A leucine on a strand of acylphosphatase, flanked by other small and branched hydrophobic residues, marked the site where a nanobody (VHH) was modelled against this target.

Target sequence: MTDYPNYTDPSRFLSVDFEIVGLVQGVFFRKYALHAANKLGVTGWIKNTRTGGITGNIQGDKGRVALMKEWLCTVGSPQCVILACKFSNERELINLDHHHFTISPSDW

Starting nanobody: QLQLVESGGGLVQAGGSLRLSCTASGSTIIMGWFRQGPGKEREFVAVIETDDGRTNYVDSVKGRFTISRDNAKNTLYLQMNSLKSEDTAVYYCAAVGRSNRYPRYWGKGTRVTVSS

Here is the predicted structure of the unmutated complex.
Amino acid sequence: MTDYPNYTDPSRFLSVDFEIVGLVQGVFFRKYALHAANKLGVTGWIKNTRTGGITGNIQGDKGRVALMKEWLCTVGSPQCVILACKFSNERELINLDHHHFTISPSDW
Amino acid sequence: QLQLVESGGGLVQAGGSLRLSCTASGSTIIMGWFRQGPGKEREFVAVIETDDGRTNYVDSVKGRFTISRDNAKNTLYLQMNSLKSEDTAVYYCAAVGRSNRYPRYWGKGTRVTVSS
Repeated sequence: MTDYPNYTDPSRFLSVDFEIVGLVQGVFFRKYALHAANKLGVTGWIKNTRTGGITGNIQGDKGRVALMKEWLCTVGSPQCVILACKFSNERELINLDHHHFTISPSDW
Repeated sequence: QLQLVESGGGLVQAGGSLRLSCTASGSTIIMGWFRQGPGKEREFVAVIETDDGRTNYVDSVKGRFTISRDNAKNTLYLQMNSLKSEDTAVYYCAAVGRSNRYPRYWGKGTRVTVSS
């Protein structure tokens, strides 16, 4: 009998989209998120929305993604105020789509 | 610590209007409306920053819904015009208080039903 979950688990990674609502623009949220993502070992991207919020994607090991989700919802940057966070489009991956976490060039 | 009391929900025909209210028991730095439709997760609707009055909306309600505040009464409003059946939901008021920015407070919700 073999017990190799990661050997036999072709979908080890998770990808999830996020949206953060609150006082989150102009407070260095994206810069702090970049540091948090690098420290936790998740990849993806982050940008400001036209609605005053923050949106992005995180990918990585399921445990690390869970830690980054917690950071996005409860920590943020020192001056931010997080009213709500939403995760969507959660899917399992065999291979990561992103190799770094980046601040996305905005449409502006 | 901060209490939110909602009102104004009800039954309305498609194309109609409703105004929701939410009174906060104390000072806030941000307030907003969220909603949960049948079989759906709670979603963001609109938000207003207490001090500078900046507002933001989910795209599906832009041009139809208007969020506003009466600062003297600590009361948040949502004017909902041109209502559609997909606007049927329980609407929740949410806020962050001025003295402690970490707790997020929620009302119990007010039901809006849009009939065709």

Residues are numbered sequentially along each chain, with no antibody scheme, which makes that leucine Leu83. Each trial compared one substitution with the parent sequence, the best design up to that point. All structures and outcomes were model predictions, and experiments might show different effects on binding.

## Trial 1: A94Y

A94Y, at the base of the nanobody's CDR3, ranked far worse than the starting sequence. Ala94 had only grazed target Leu83, and with tyrosine the complex could not be placed reliably. The space beside the leucine was probably too small for an aromatic ring.

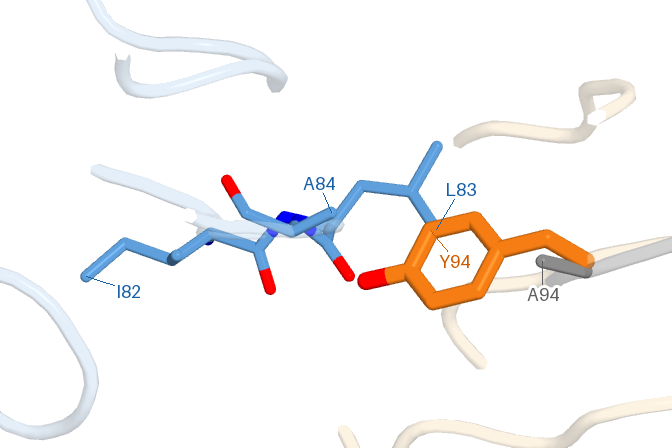
A94Y laid onto the parent pose, with the old side chain in gray, the new one in orange and target Ile82, Leu83 and Ala84 in blue. The close-ups each come from a single predicted structure, whose polar contacts are dashed; only those that persist from model to model count as bonds in the text.

## Trial 2: E49D

At the start of CDR2, E49D gave a predicted loss. Glu49 had rested against target Leu23, whereas the aspartate variant found no dependable binding mode. Removing a methylene kept the charge while trimming the nonpolar part of the side chain, plausibly a poor trade next to a leucine.

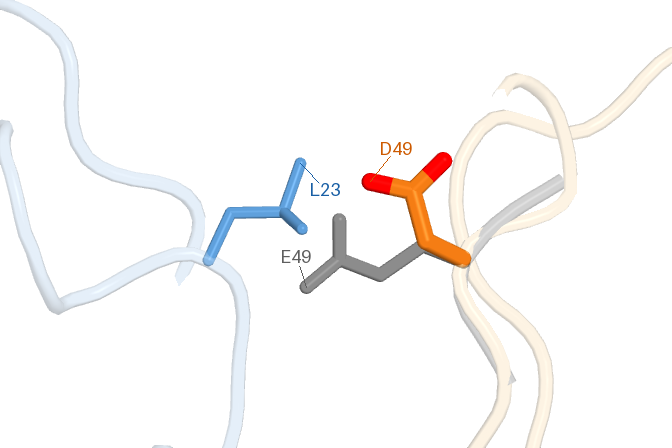
E49D on the parent pose, beside target Leu23.

## Trial 3: N56Y

The modelled interface improved with N56Y, at the far end of CDR2. Asn56 had hydrogen-bonded to the backbone of target Thr51 and Gly52 and touched Thr51. Tyrosine gave up those bonds and lay against both residues. Elsewhere, nanobody Phe34, Ala94 and Trp106 gained packing with target Val21, Leu83 and Ala84, respectively. A broad ring and a closer fit along the hydrophobic strands apparently outweighed the lost hydrogen bonds. N56Y was carried forward.

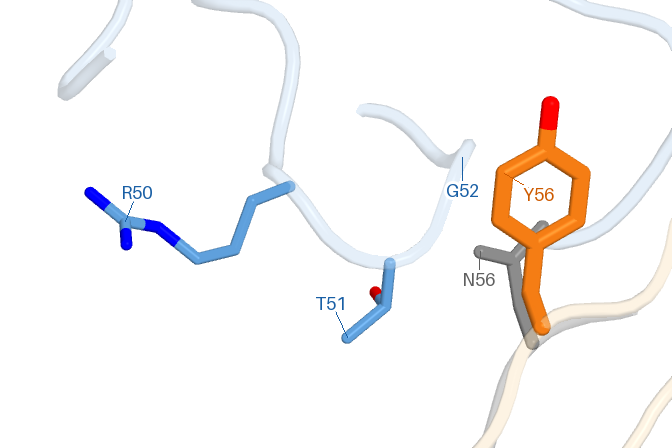
N56Y with target Arg50, Thr51 and Gly52.

## Trial 4: G32P

G32P, on the strand after CDR1, was inferior by the score to the new parent sequence. Gly32 had scarcely reached target Leu83. Proline made real contact with it, but the pose shifted. Nanobody Phe44 and Val47 also came against Leu83, and Arg101 against target Pro78, while nanobody Ile29 left target Val81 and Ile30 left target Gly22 and Leu83. The new contacts seemed not to repay the displacement of CDR1.

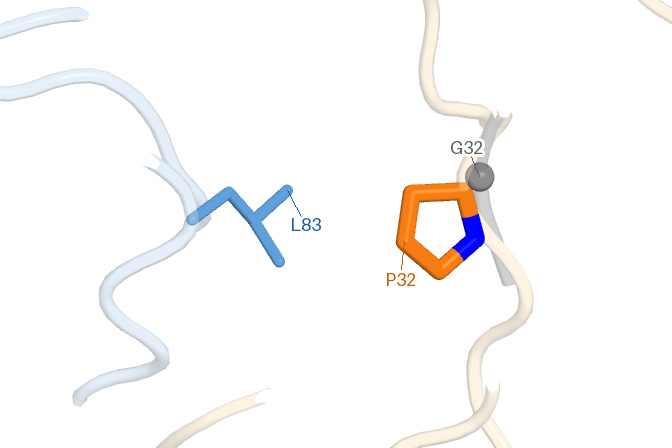
G32P beside target Leu83, with the parent nanobody laid onto the variant's pose.

## Trial 5: R104Y

A large predicted loss followed R104Y, near the end of CDR3. In the parent sequence, Arg104 lay along target Ile82 and Leu83 and hydrogen-bonded to the backbone of target Cys73 (in the starting design, that bond had gone to Ile82). The tyrosine variant had no trustworthy pose. A rigid ring presumably could not follow the path of arginine's flexible chain.

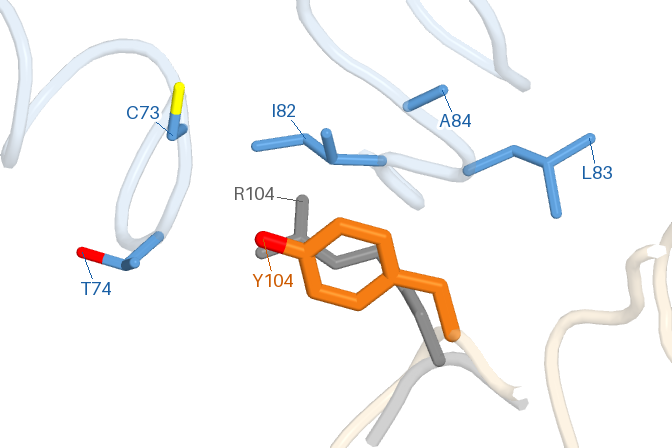
R104Y on the parent pose, with target Cys73, Thr74 and Ile82 to Ala84.

## Trial 6: R104N

R104N, at the same position, ranked far worse, and the nanobody's placement became uncertain. Asparagine can donate hydrogen bonds, but it was probably too short to cover target Ile82 and Leu83 and still reach the Cys73 backbone as arginine had.

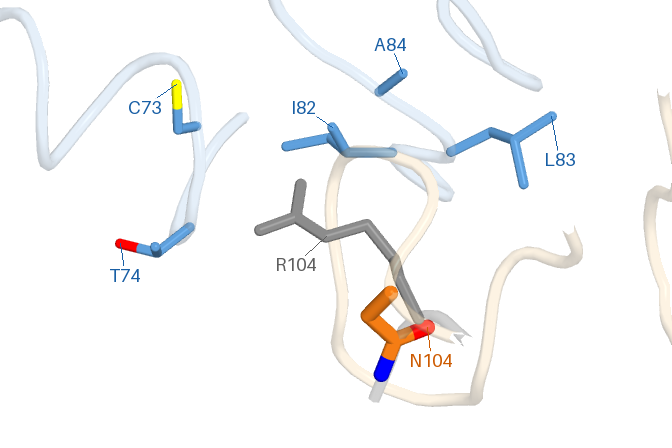
R104N on the parent pose, near target Cys73, Ile82 and Leu83.

## Trial 7: R104S

R104S was expected to reduce affinity. The nanobody adopted a different pose, in which Ser104 made a backbone-to-backbone hydrogen bond with target Thr51 and bonded to the backbone of target Gly52. These partners lay in another part of the site from arginine's, which suggested that the long side chain had helped set the orientation of the whole nanobody.

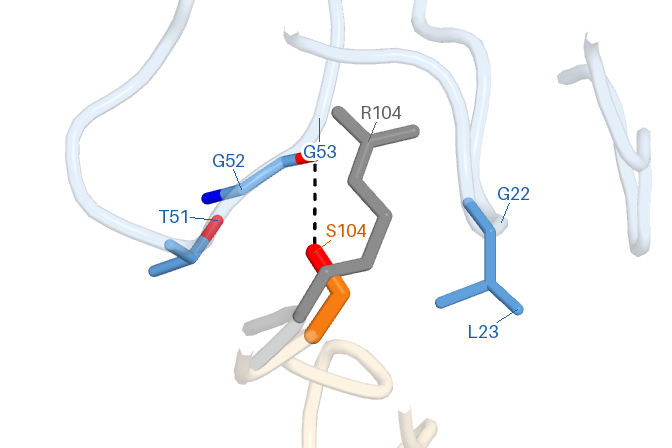
R104S with target Gly22, Leu23 and Thr51 to Gly53, the parent nanobody laid onto the variant's pose.

## Trial 8: R101M

With R101M, in the middle of CDR3, the modelled interface deteriorated sharply. Arg101 had hydrogen-bonded to the backbone of Pro78 and Cys80 in a target loop and leaned on target Val81. No reliable complex emerged with methionine. It offers a long, flexible side chain but no donor for backbone carbonyls, so the missing hydrogen bonds were the likely cause.

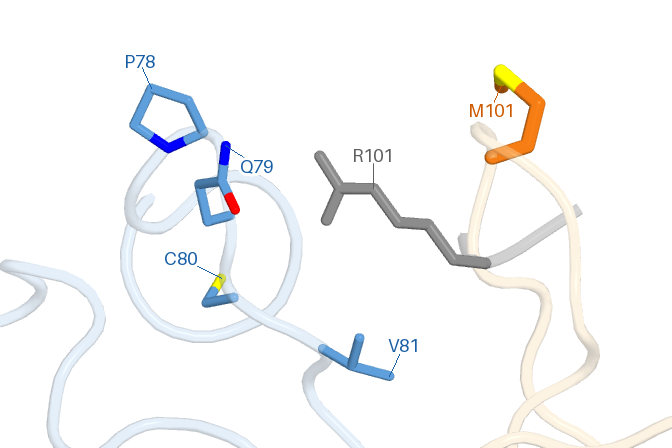
R101M on the parent pose, with target Pro78, Gln79, Cys80 and Val81.

## Trial 9: A94Y

A94Y, now made alongside Tyr56, was far inferior by the score. Ala94 sat directly against target Leu83 in this parent sequence, and tyrosine again left the pose unresolved. The same result in both backgrounds supported the idea that a methyl group fitted here and a ring did not.

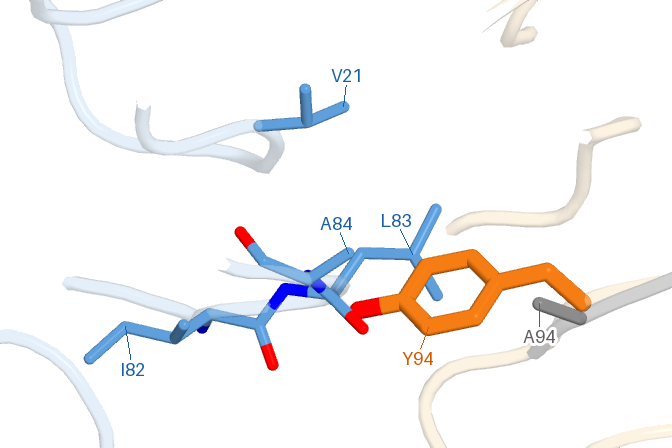
A94Y on the parent pose, with target Val21 and Ile82 to Ala84.

## Trial 10: G97S

The CDR3 substitution G97S left the ranking essentially unchanged and was not kept. Neither glycine nor serine made a consistent contact with the target. Nanobody Arg101 lost its packing against target Val81 at no evident cost, suggesting that this contact mattered less than its hydrogen bonds.

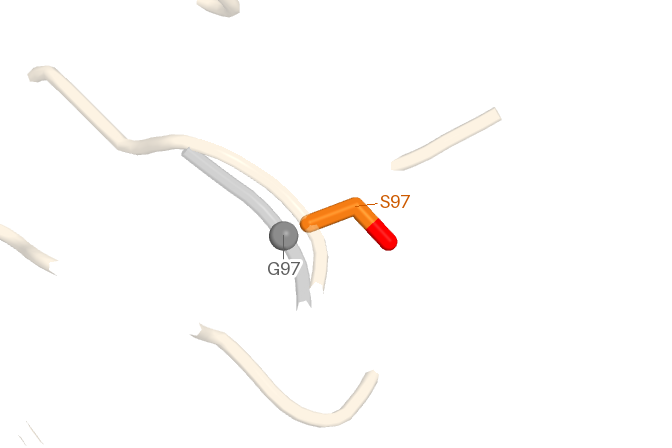
G97S, with no target residue near enough to be drawn.

## Trial 11: V96Y

V96Y, early in CDR3, was expected to reduce affinity greatly. Val96 had nestled against target Val81 and Leu83, whose side chains point to the same side of their strand. The tyrosine variant could not be positioned with confidence, probably because its ring crowded a patch that compact valine already covered.

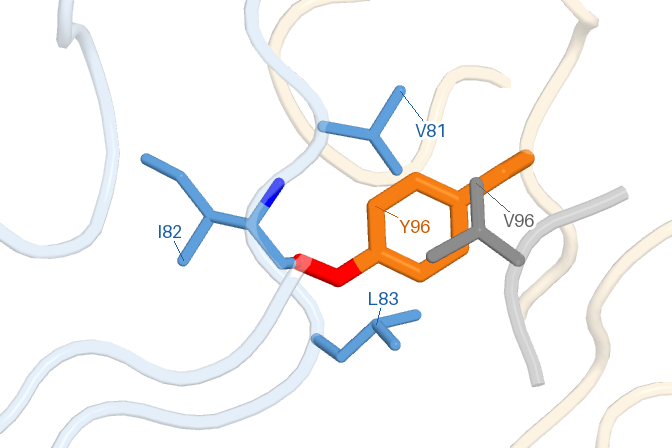
V96Y with target Val81, Ile82 and Leu83.

## Trial 12: I29F

In CDR1, I29F produced a large predicted loss. Ile29 had touched target Val81, and phenylalanine yielded no convincing pose. Since both residues are hydrophobic, the difference more likely lay in size and shape, with a flat ring unable to stand in for a branched chain.

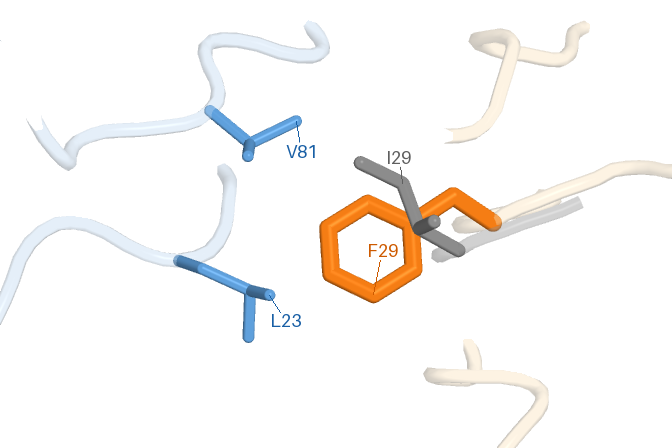
I29F with target Leu23 and Val81.

## Trial 13: I30W

The neighbouring substitution I30W ranked far worse than the parent sequence. Ile30 had bridged the target's strands, touching Gly22 and Leu23 on one and Leu83 on another. With tryptophan, the binding mode was undefined. A target glycine lets a partner approach closely, and the indole may have been too bulky for so close a fit.

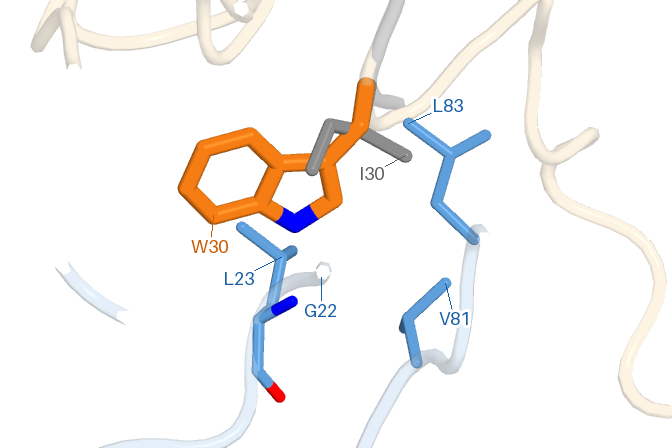
I30W on the parent pose, with target Gly22, Leu23, Val81 and Leu83.

## Trial 14: R104M

Back in CDR3, R104M was far inferior by the score. Methionine might have mimicked arginine's aliphatic stretch along target Ile82 and Leu83, but its side chain could not donate a hydrogen bond to the Cys73 backbone, and no dependable pose resulted. Together with tyrosine, asparagine and serine, it suggested that the position needed both flexible reach and a charged, hydrogen-bonding tip.

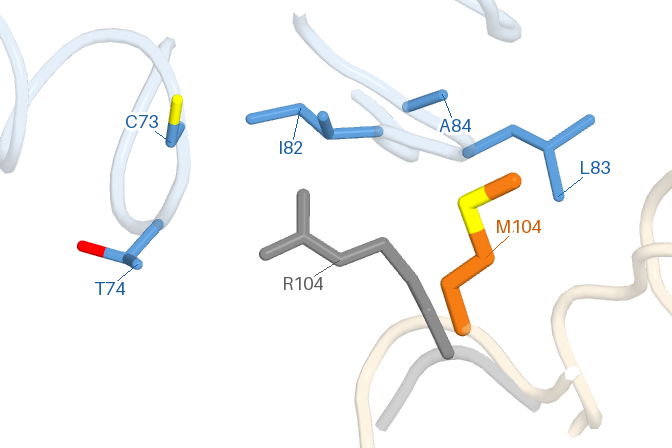
R104M on the parent pose, near target Cys73, Ile82 and Leu83.

## Trial 15: E49N

E49N, in CDR2, brought a predicted gain and joined N56Y in the parent sequence. Asn49 lay against target Leu23 as glutamate had, and nanobody Arg101 lost its packing with target Val81, so the contacts alone did not explain the gain. The comparison with E49D was more informative. Aspartate and asparagine are nearly the same size, yet they moved the ranking in opposite directions. The benefit therefore probably came from removing a negative charge beside a hydrophobic side chain.

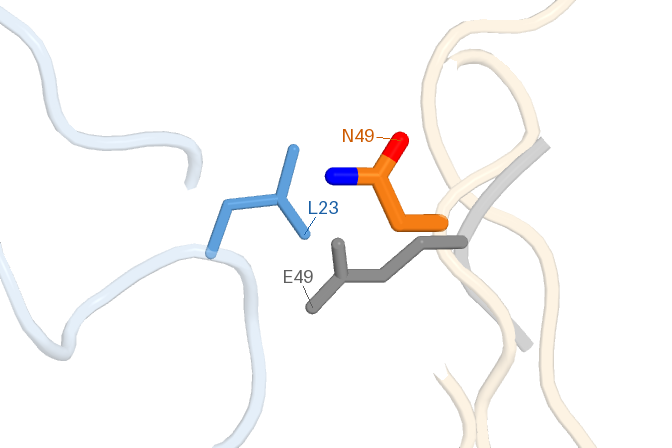
E49N beside target Leu23.

## Trial 16: P103A

P103A, in CDR3, was superior by the score and was carried forward with N56Y and E49N. Neither proline nor alanine held a steady contact with the target, leaving no direct explanation. The position lies between nanobody Arg101 and Arg104, and releasing proline's backbone constraint may have let those arginines sit more comfortably.

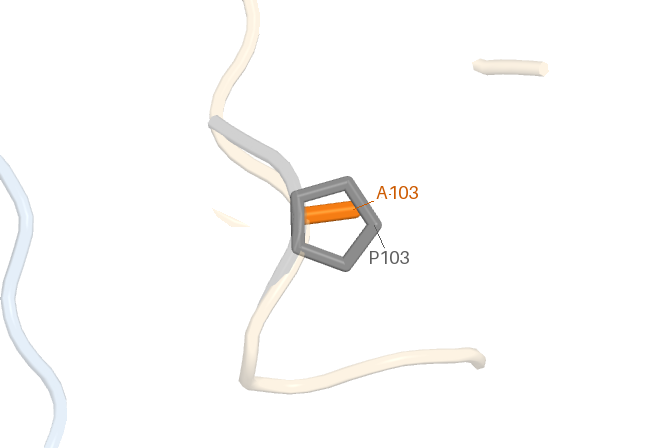
P103A, with no target residue within drawing range.

## Trial 17: V96Y

When V96Y was made in the parent sequence carrying Asn49 and Ala103, the modelled interface deteriorated severely. Valine's contacts with target Val81 and Leu83 again gave way to an uncertain pose. The intervening substitutions had apparently opened no room for a ring.

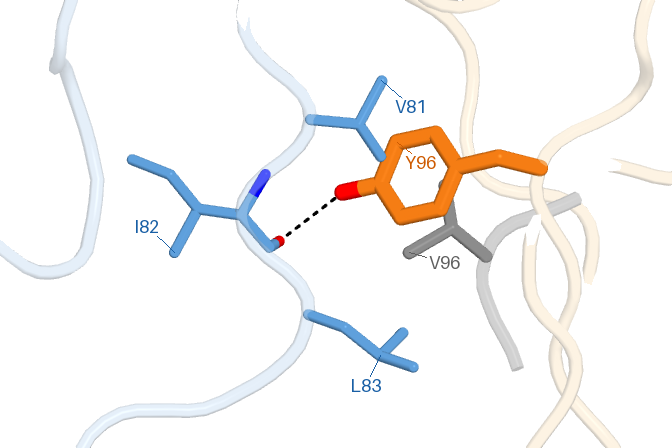
V96Y beside target Val81, Ile82 and Leu83.

## Trial 18: G32T

G32T, on the strand following CDR1, led to a large predicted loss. Gly32 had only brushed target Leu83, and the threonine variant could not be placed reliably. As proline had also ranked worse, glycine's lack of a side chain probably left space that the leucine needed.

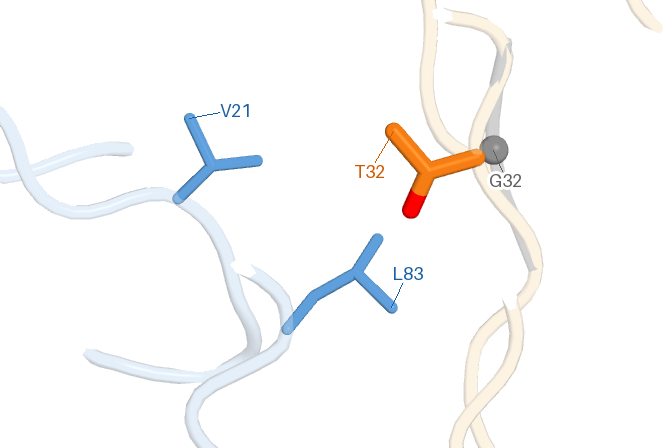
G32T on the parent pose, with target Val21 and Leu83.

## The best design

The best design combined E49N, N56Y and P103A. It ranked far better than the starting nanobody, and its interface was predicted with confidence.

Final sequence: QLQLVESGGGLVQAGGSLRLSCTASGSTIIMGWFRQGPGKEREFVAVINTDDGRTYYVDSVKGRFTISRDNAKNTLYLQMNSLKSEDTAVYYCAAVGRSNRYARYWGKGTRVTVSS

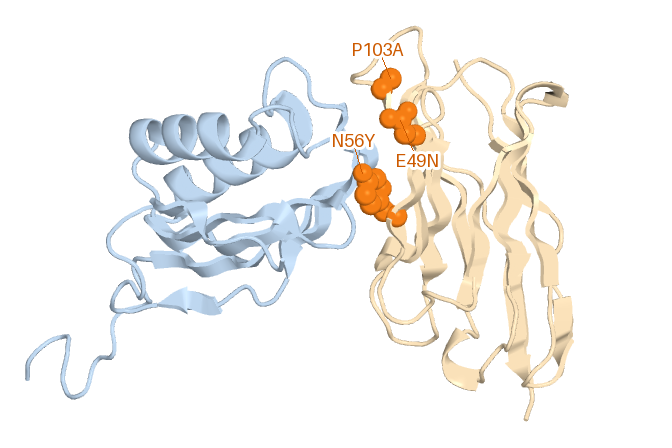
The whole final complex, with the target in pale blue, the nanobody in pale orange and the side chains of Asn49, Tyr56 and Ala103 as orange spheres.

## What the target wanted from a binder

The predictions favored compact hydrophobic residues around target Val81 and Leu83, supplied by nanobody Ile29, Ile30, Ala94 and Val96, with Gly32 apparently leaving clearance. Every aromatic substitution tried in this group gave a large predicted loss. The framework aromatics Phe34, Phe44 and Trp106, which were never varied, completed the cover over target Val21, Leu83 and Ala84.

Around that core, the predictions favored arginine at nanobody positions 101 and 104, the former bonding to the backbone of target Pro78 and Cys80, the latter to that of Cys73 while lying along Ile82 and Leu83. They also favored a neutral amide at position 49 beside target Leu23, tyrosine at 56 against target Thr51 and Gly52, and alanine over proline at 103. By the same predictions, the things to avoid were extra bulk in the core, a negative charge next to Leu23 and replacement of either arginine.